The target is the UPF0102 protein ENQ61_04885 from Chloroflexota.

Target sequence: MANTKSTKHTPNKHHTGQRGETAAAAYLQANGYTIVGMNWRCKVGEIDIIARAADGLYVFVEVRTRESIDTAFESVTPHKREKMIRAAYAYADIHPDADENWRIDVIAVVLTLDQPIIQHVQDALDW

Starting nanobody, numbered sequentially along the chain: DVQLVESGGGLVQPGGSLRLSCAASESISSLGTLAWYRQGPGEQRELVAVIRRKGRTKYADSVKGRFTISRDNAKNMVYLLMSNLRPEDTAVYYCNRIDEGPWGQGTQVTVSS

In silico complex, binder last:
């Protein structure tokens, strides 16, 4: 158990990120969101999870998987925030039902041997 | 590709106003979100303001309340009205689609006593 704190299975950022995104998606589904898509990419950025809230609002989710909740939130840099905002507008431009009907959330994930620790901040990116 | 050409920059004193213009080579009525960006000396280009196809706007916190973006689809123009200018607003200003078409040369805004 203690020897899993390193990358001894040769896990990399890709595997850790995928586990974090899977955990965030499961969290969202358990909390009444419908997953519309994952890992949506455009020329100017990407969106980790696209979900719909129960009221129909599109929720674009940035997932940050780190060793603590605080370091996960600290990892959302100004540059990353701008790219997420541009990606959101790009998505809305080609998906009319998301037009004027979206927000950006951040989900911090800490992977554990048992259940992941998750903190969800709604409408997390001011511009 | 739609080409966007910026104009209207210049030298202005702190507290002054300028109106930037962005002329499109073709119709912008079918384009989605359009934006103004700026790049200060030694800095990365940053998003300043956006305007949606139907006119809804958003602004960076640093310019909120001072800058107004607008679009005139009939004239194929995007504008940035800048009021209460500060030295920190000194930059080359660029207009582009949010999904990034070709960059123009930009227009220099210098706010100095």
């Amino acid at each position: 158990m203690a020897n899993t704190k390193s990358t001894k299975h040769t896990p990399n950022k890709h595997h850790t990120g995928q586990r974090g995104e899977t955990a965030a998606a499961a969290y969202l589904q358990a909390n009444g969101y419908t997953i519309v898509g994952m890992n949506w990419r455009c020329k100017v950025g990407e969106i980790d999870i696209i979900a719909r809230a129960a009221d129909g609002l599109y929720v674009f989710v940035e997932v940050r998987t780190r060793e603590s909740i605080d370091t996960a939130f600290e990892s959302v840099t100004p540059h990353k925030r701008e790219k997420m905002i541009r990606a959101a507008y790009a998505y809305a431009d080609i998906h009319p039902d998301a037009d004027e009907n979206w927000r950006i959330d951040v989900i911090a994930v800490v992977l554990t041997l048992d259940q992941p620790i998750i903190q969800h901040v709604q409408d997390a990116l001011d511009w | 590709d739609v080409q966007l050409v910026e104009s209207g920059g210049g030298l202005v004193q702190p507290g002054g106003s300028l109106r930037l213009s962005c002329a499109a080579s073709e119709s912008i009525s079918s384009l989605g979100t359009l934006a103004w960006y700026r790049q200060g000396p030694g800095e990365q280009r940053e998003l300043v303001a956006v305007i949606r196809r139907k006119g809804r706007t958003k602004y960076a916190d640093s310019v909120k309340g001072r800058f107004t973006i607008s679009r005139d689809n009939a004239k194929n123009m995007v504008y940035l009205l800048m009021s209460n200018l500060r030295p920190e607003d000194t930059a080359v200003y660029y207009c582009n689609r949010i999904d990034e078409g070709p960059w123009g040369q930009g227009t220099q805004v210098t706010v100095s006593s």

All structures here are computer models, and their effects on binding are predicted rather than measured.

## Variant 1: Gly101Asp

Gly101, in the binder's CDR3, has no lasting contact with the target. Replacing it with aspartate gives a predicted gain, and Asp101 is carried forward.

Asp101 forms a salt bridge with target Arg86, while binder Glu100 shifts its own bridge from that arginine to target Lys43. Binder Ile98 adds a backbone hydrogen bond to Arg86. The benefit may come from this wider rearrangement against the basic patch.

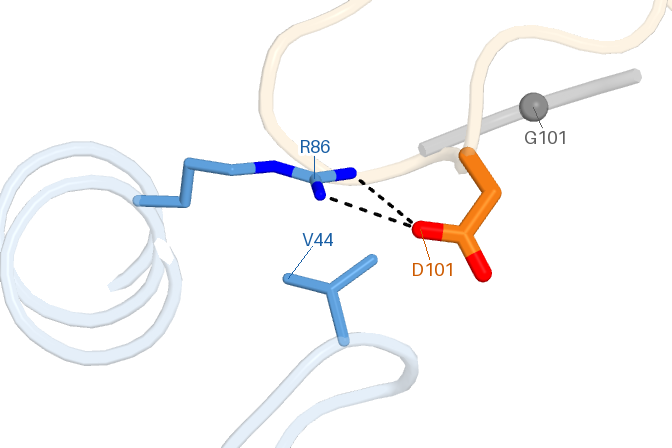
Gly101Asp near target Val44 and Arg86, with the old binder overlaid on the new pose; old side chains are gray, new ones orange and target residues blue. The close-ups each come from a single predicted structure, whose polar contacts are dashed; the text goes by what most predictions agree on, which may be fewer bonds.

## Variant 2: Arg52Tyr

Arg52, in CDR2, lies against target Tyr89 and forms salt bridges with target Asp99 and Glu100. With tyrosine here, computed binding goes down sharply.

The ring rests on target Tyr89 and Glu100, but both bridges disappear. A bulky aromatic is probably a poor partner for these carboxylates.

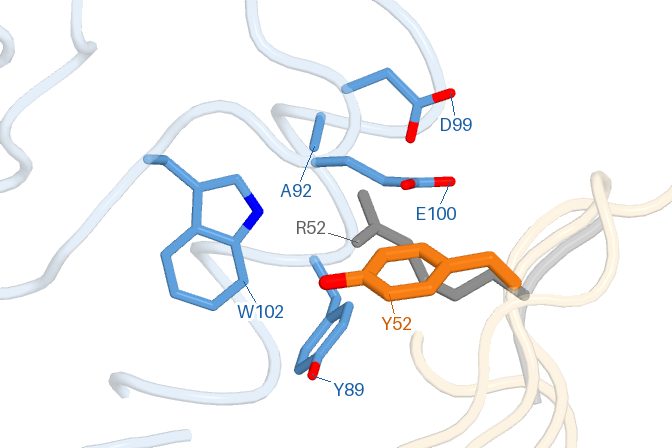
Arg52Tyr with target Tyr89, Asp99 and Glu100.

## Variant 3: Thr33Met

Thr33, in CDR1, touches target Tyr89 and hydrogen bonds to target Asp93 through both backbone and side chain. Methionine brings a large predicted loss.

The complex cannot be modelled reliably, so the new contacts are unknown. Losing the hydroxyl and adding length could both hurt.

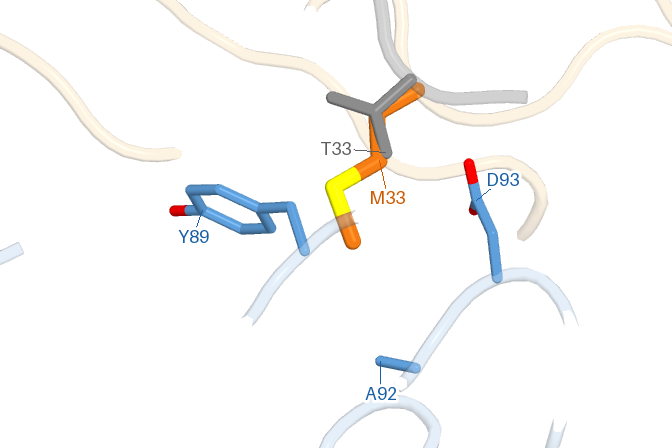
Thr33Met beside target Tyr89, Ala92 and Asp93.

## Variant 4: Arg52Trp + Tyr59Met

Binder Arg52 contacts target Tyr89, Asp99 and Glu100, whereas Tyr59, also in CDR2, only grazes target Trp127. The pair comes out far behind in the prediction.

No dependable binding geometry emerges. Another large ring at 52 is a plausible cause, though Met59 may contribute.

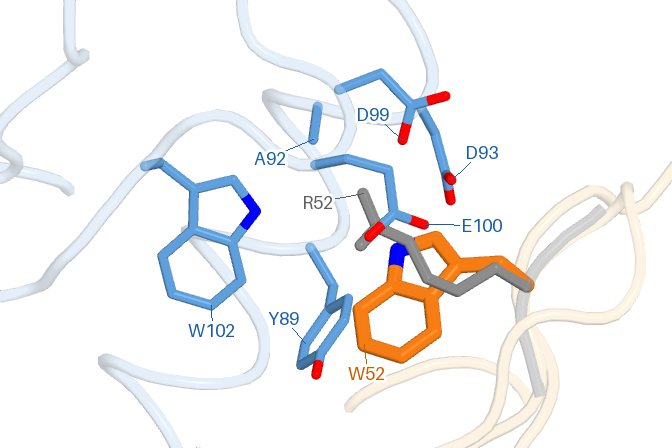
Arg52Trp overlaid on the earlier pose, near target Tyr89, Asp99 and Glu100.

## Variant 5: Ile98Gln + Glu100Trp

In CDR3, Ile98 sits against target Arg86 and Tyr89, and Glu100 pairs with target Lys43. Both make backbone hydrogen bonds to Arg86. Computed binding drops steeply with the two replacements.

The nanobody's placement becomes uncertain. Making a hydrophobic contact polar could be costly, as could fitting in a tryptophan, and their effects cannot be separated.

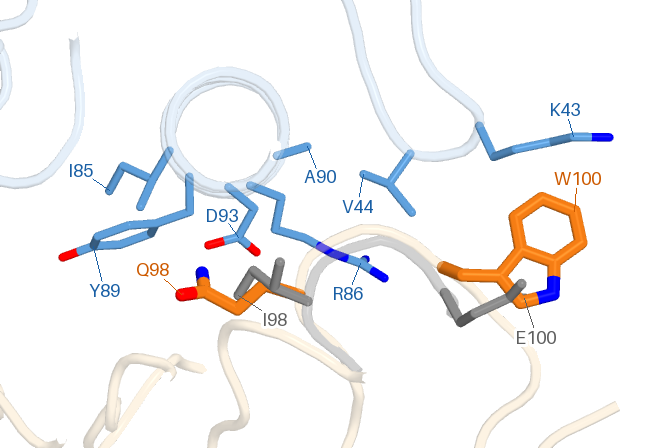
Ile98Gln + Glu100Trp with target Lys43, Arg86 and Tyr89.

## Variant 6: Arg52Lys + Lys58Arg

Binder Arg52 bridges to target Asp99 and Glu100. Lys58, in CDR2, lies along target Trp127 and hydrogen bonds to its backbone. The swap produces a large predicted loss.

There is no trustworthy model of the contacts. Both charges are preserved, which suggests that shape or hydrogen-bond geometry matters at one or both positions.

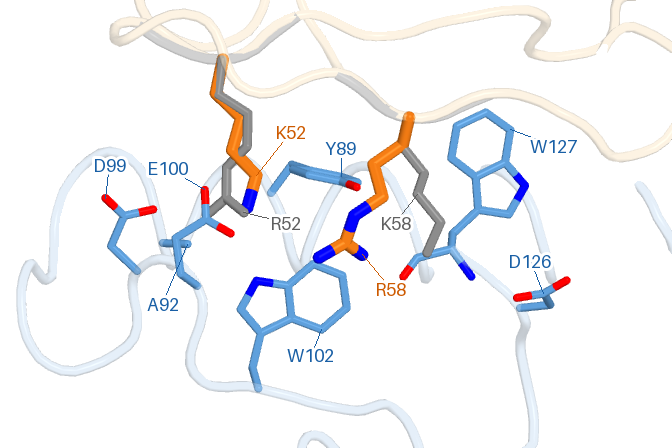
Arg52Lys + Lys58Arg overlaid on the earlier pose, with target Tyr89, Asp99, Glu100 and Trp127.

## Variant 7: Arg56Lys

Arg56, in CDR2, leans on target Glu100 and forms a salt bridge with it. Lysine comes out ahead in the prediction and joins Asp101 in the running best.

Lys56 makes the same contacts as the arginine, so they do not explain the improvement.

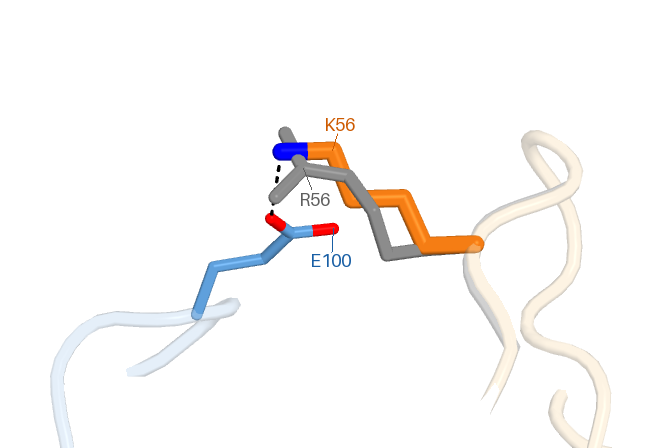
Arg56Lys next to target Glu100.

## Variant 8: Gly32Asn + Asp101Glu

Gly32, in CDR1, just brushes target Asp93, and binder Asp101 pairs with target Arg86. This variant falls far behind the running best in the prediction.

Asn32 hydrogen bonds to the backbone of Asp93, but Glu101 finds no stable partner. Binder Tyr37 and Ile98 lose their hydrogen bonds to Arg86, and Lys56 loses its salt bridge. The new contacts apparently fail to offset this disruption, which either replacement could cause.

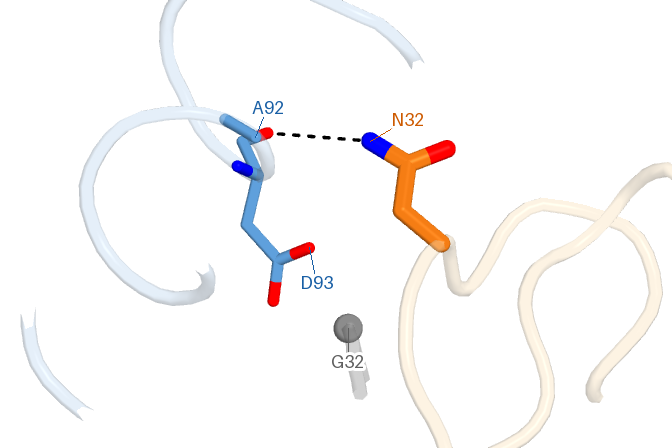
Gly32Asn beside target Ala92 and Asp93.

## Variant 9: Lys58Leu

Binder Lys58 rests against Trp127, the target's last residue. Leucine sends computed binding down a long way.

The model yields no reliable arrangement. Lysine's slender chain and charged tip may suit this acidic end of the target better than a branched hydrocarbon does.

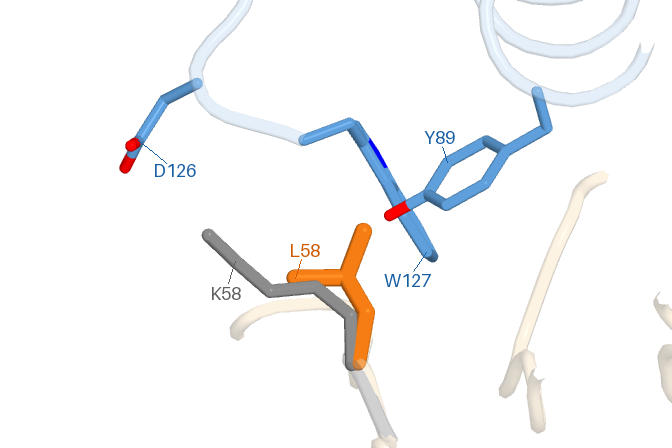
Lys58Leu overlaid on the earlier pose, near target Tyr89, Asp126 and Trp127.

## Variant 10: Asp99Tyr

The binder's Asp99, in CDR3, makes only glancing contact with target Lys43, Val44 and Ala90. The predicted loss with tyrosine is large.

Tyr99 settles against Ala90, and no other contact changes clearly enough to explain the result. The ring may be too bulky, or the aspartate may help shape the loop.

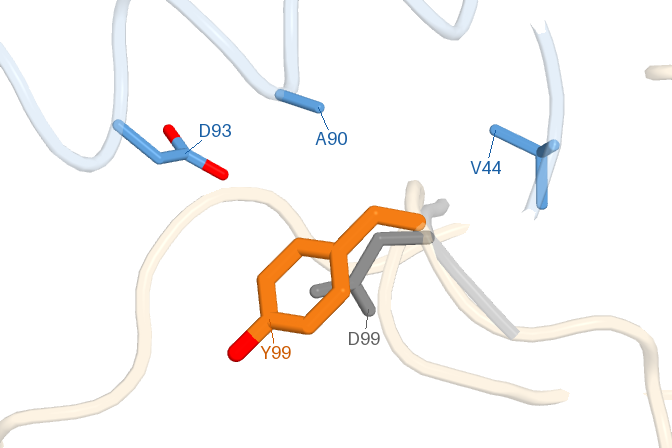
Asp99Tyr in the binder, with target Val44, Ala90 and Asp93.

## Variant 11: Thr33Ile

Binder Thr33 contacts target Tyr89 and hydrogen bonds to Asp93. Isoleucine, which shares threonine's branching, comes out far behind in the prediction.

Ile33 touches target Ala92 and Asp93 and keeps the backbone bond, but loses the side-chain bond and the Tyr89 contact. Binder Arg52 also lets go of Tyr89 and Asp93, and Tyr37 loses its bond to target Arg86. Branching alone seems unable to stand in for a small side chain with a hydroxyl.

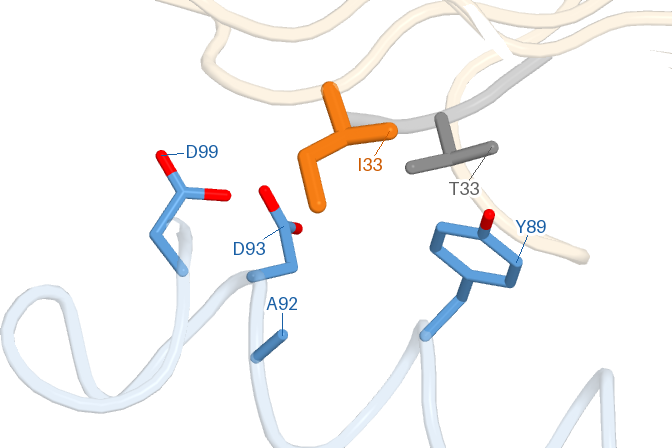
Thr33Ile among target Tyr89, Ala92, Asp93 and Asp99.

## Variant 12: Thr33Gly + Tyr59Thr

Binder Thr33 engages target Tyr89 and Asp93, while Tyr59 skims target Trp127. Shrinking both causes a heavy predicted loss.

Gly33 retains only the backbone bond to Asp93, and Thr59 remains marginal. Binder Lys58 gains a salt bridge to target Asp126, but Arg52 loses one to Asp93. The missing threonine contacts are a likely cause, although Thr59 cannot be excluded.

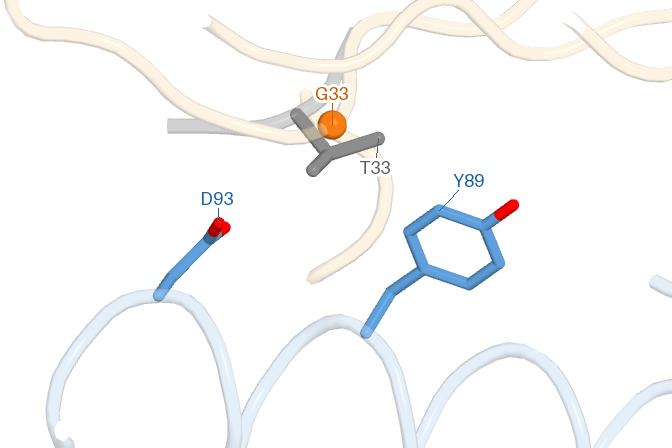
Thr33Gly with target Tyr89 and Asp93.

## Variant 13: Thr33Leu

Leucine replaces the binder threonine that sits on target Tyr89 and bonds to Asp93. Computed binding goes down markedly.

The docking is too uncertain to interpret. Like methionine and isoleucine, leucine is larger than threonine and offers the carboxylate no side-chain hydrogen bond, which probably accounts for the shared result.

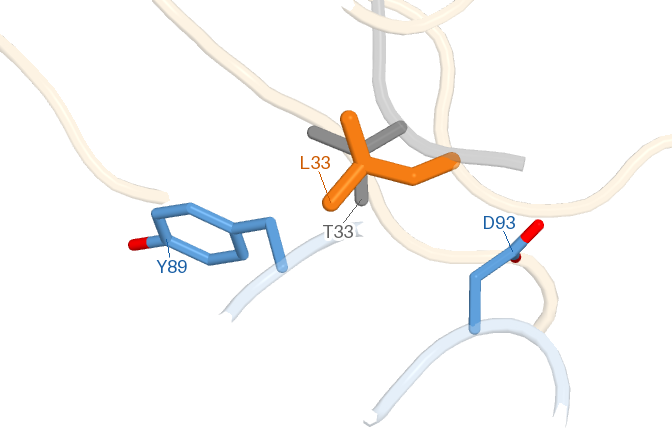
Thr33Leu near target Tyr89 and Asp93.

## Variant 14: Asp101Val

Binder Asp101 holds a salt bridge with target Arg86. Valine leaves predicted binding about level, and the running best keeps aspartate.

Val101 nestles against target Lys43, and binder Lys54 gains a bridge to target Asp99. These contacts may compensate, so the charge at 101 appears dispensable.

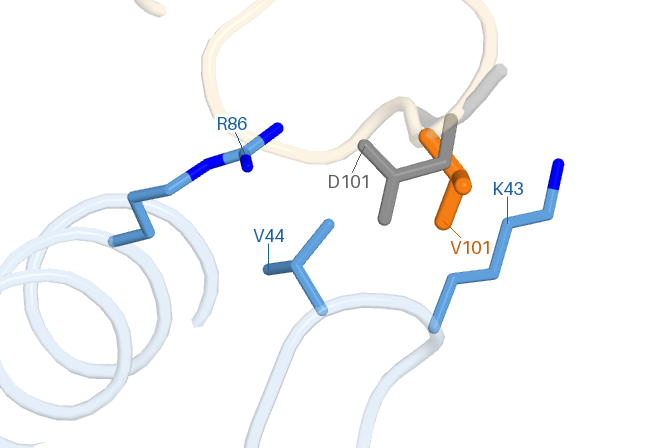
Asp101Val with target Lys43, Val44 and Arg86.

## Variant 15: Lys56Gly

Binder Lys56 lies against target Glu100 and pairs with its charge. Removing the side chain makes little difference to the prediction, and lysine stays.

Gly56 has no persistent contact, and binder Arg52 loses its bridge to target Asp93. The bridge from 56 thus seems to add little, and the earlier gain may owe more to removing arginine than to adding lysine.

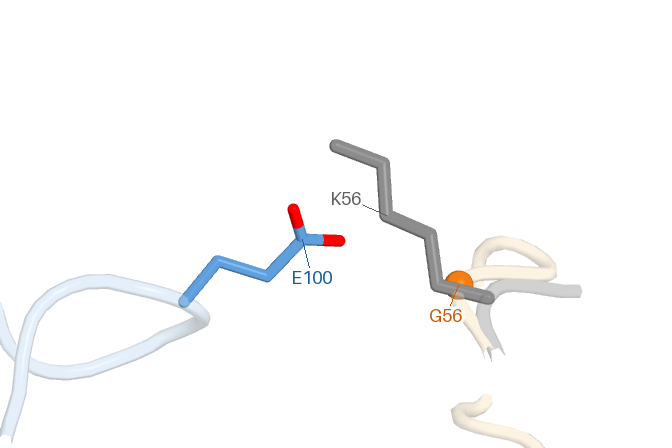
Lys56Gly beside target Glu100.

## Variant 16: Thr33Glu + Asp99Arg

Binder Thr33 contacts target Tyr89 and Asp93, and binder Asp99 lightly touches target Lys43, Val44 and Ala90. Together the replacements give a large predicted loss.

No credible pose results. Glu33 would put a negative charge beside Asp93, and Arg99 a long positive side chain near Lys43, so either could be responsible.

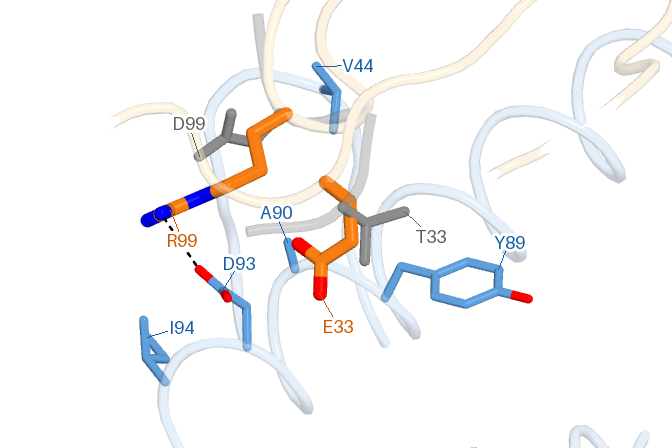
Thr33Glu + Asp99Arg with target Val44, Tyr89, Ala90 and Asp93.

## Variant 17: Arg52Asn + Arg97Glu

Binder Arg52 touches target Tyr89 and bridges to target Asp93 and Asp99. Arg97, in CDR3, has no sustained target contact. Computed binding goes up, and both replacements enter the running best.

Asn52 hydrogen bonds to target Asp99 and Glu100, while Glu97 still makes no steady contact. Binder Lys54 picks up a bridge to target Asp99, Lys56 loses its bridge, and binder Asp99 reaches target Cys42. A compact amide may satisfy the acidic loop without a charge, and Glu97 may help indirectly by making CDR3 more negative near the basic patch. Neither can be credited alone.

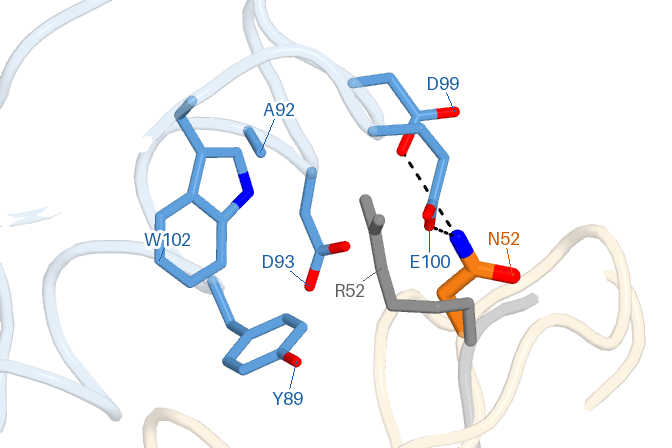
Arg52Asn with target Tyr89, Asp93, Asp99 and Glu100.

## Variant 18: Glu100Phe

The binder's Glu100 lies against target Lys43, pairs with its charge and makes a backbone hydrogen bond to target Arg86. With phenylalanine the prediction is essentially unchanged, so glutamate is retained.

Phe100 keeps only the backbone bond. Binder Arg53 gains a bond to the backbone of target Asp93, and Arg45 is no longer close to the like charge of target Lys83. These shifts may offset the lost bridge, or the side chain may matter little.

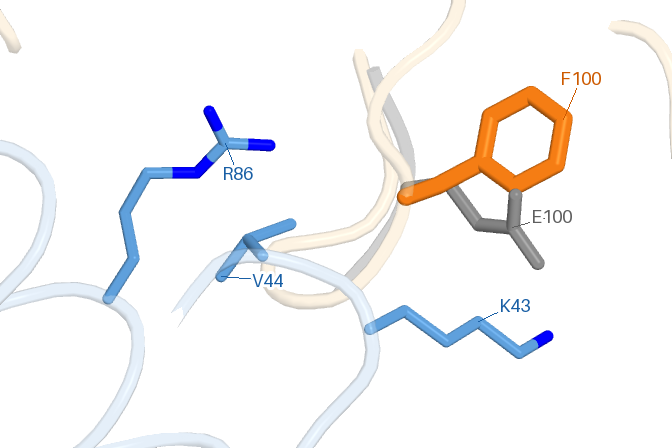
Glu100Phe in the binder, near target Lys43, Val44 and Arg86.

## The resulting design and the target's preferences

The best design overall carries Arg52Asn + Arg56Lys + Arg97Glu + Asp101 in place of Gly101. It comes out far ahead of the starting nanobody in the prediction, with a confidently modelled interface.

Final sequence: DVQLVESGGGLVQPGGSLRLSCAASESISSLGTLAWYRQGPGEQRELVAVINRKGKTKYADSVKGRFTISRDNAKNMVYLLMSNLRPEDTAVYYCNEIDEDPWGQGTQVTVSS

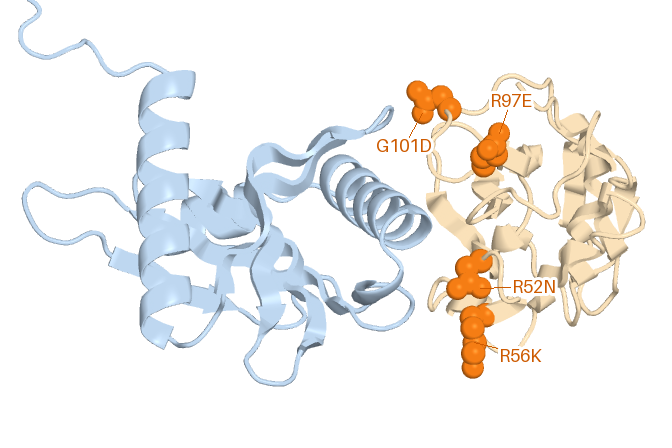
The final complex, with the target pale blue, the binder pale orange and side chains that differ from the start as orange spheres.

The modelled interface centres on the target helix bearing Arg86, Tyr89 and Asp93. The predictions favor threonine at binder position 33, where it touches Tyr89 and bonds to Asp93; every variant that replaces it fares much worse. Hydrophobic Val50 and Ile98 also cover Tyr89, and framework Tyr37 bonds to Arg86. At target Trp127, binder Leu47 and Val50 supply nonpolar contact alongside Lys58, which is best left as lysine.

Facing target Asp99 and Glu100, the predictions favor asparagine at 52, tested only together with Glu97, and lysine over arginine at 56, where glycine does about as well. Toward target Lys43 and Arg86 they favor an acidic CDR3 that keeps Asp99, although position 100 tolerates phenylalanine and 101 tolerates valine, each tested separately.

The replacements to avoid, as predicted, are larger nonpolar residues at 33, aromatic rings at 52, leucine at 58 and bulky side chains at 99. Even charge-preserving swaps call for care, since they appear in both improved and much poorer variants.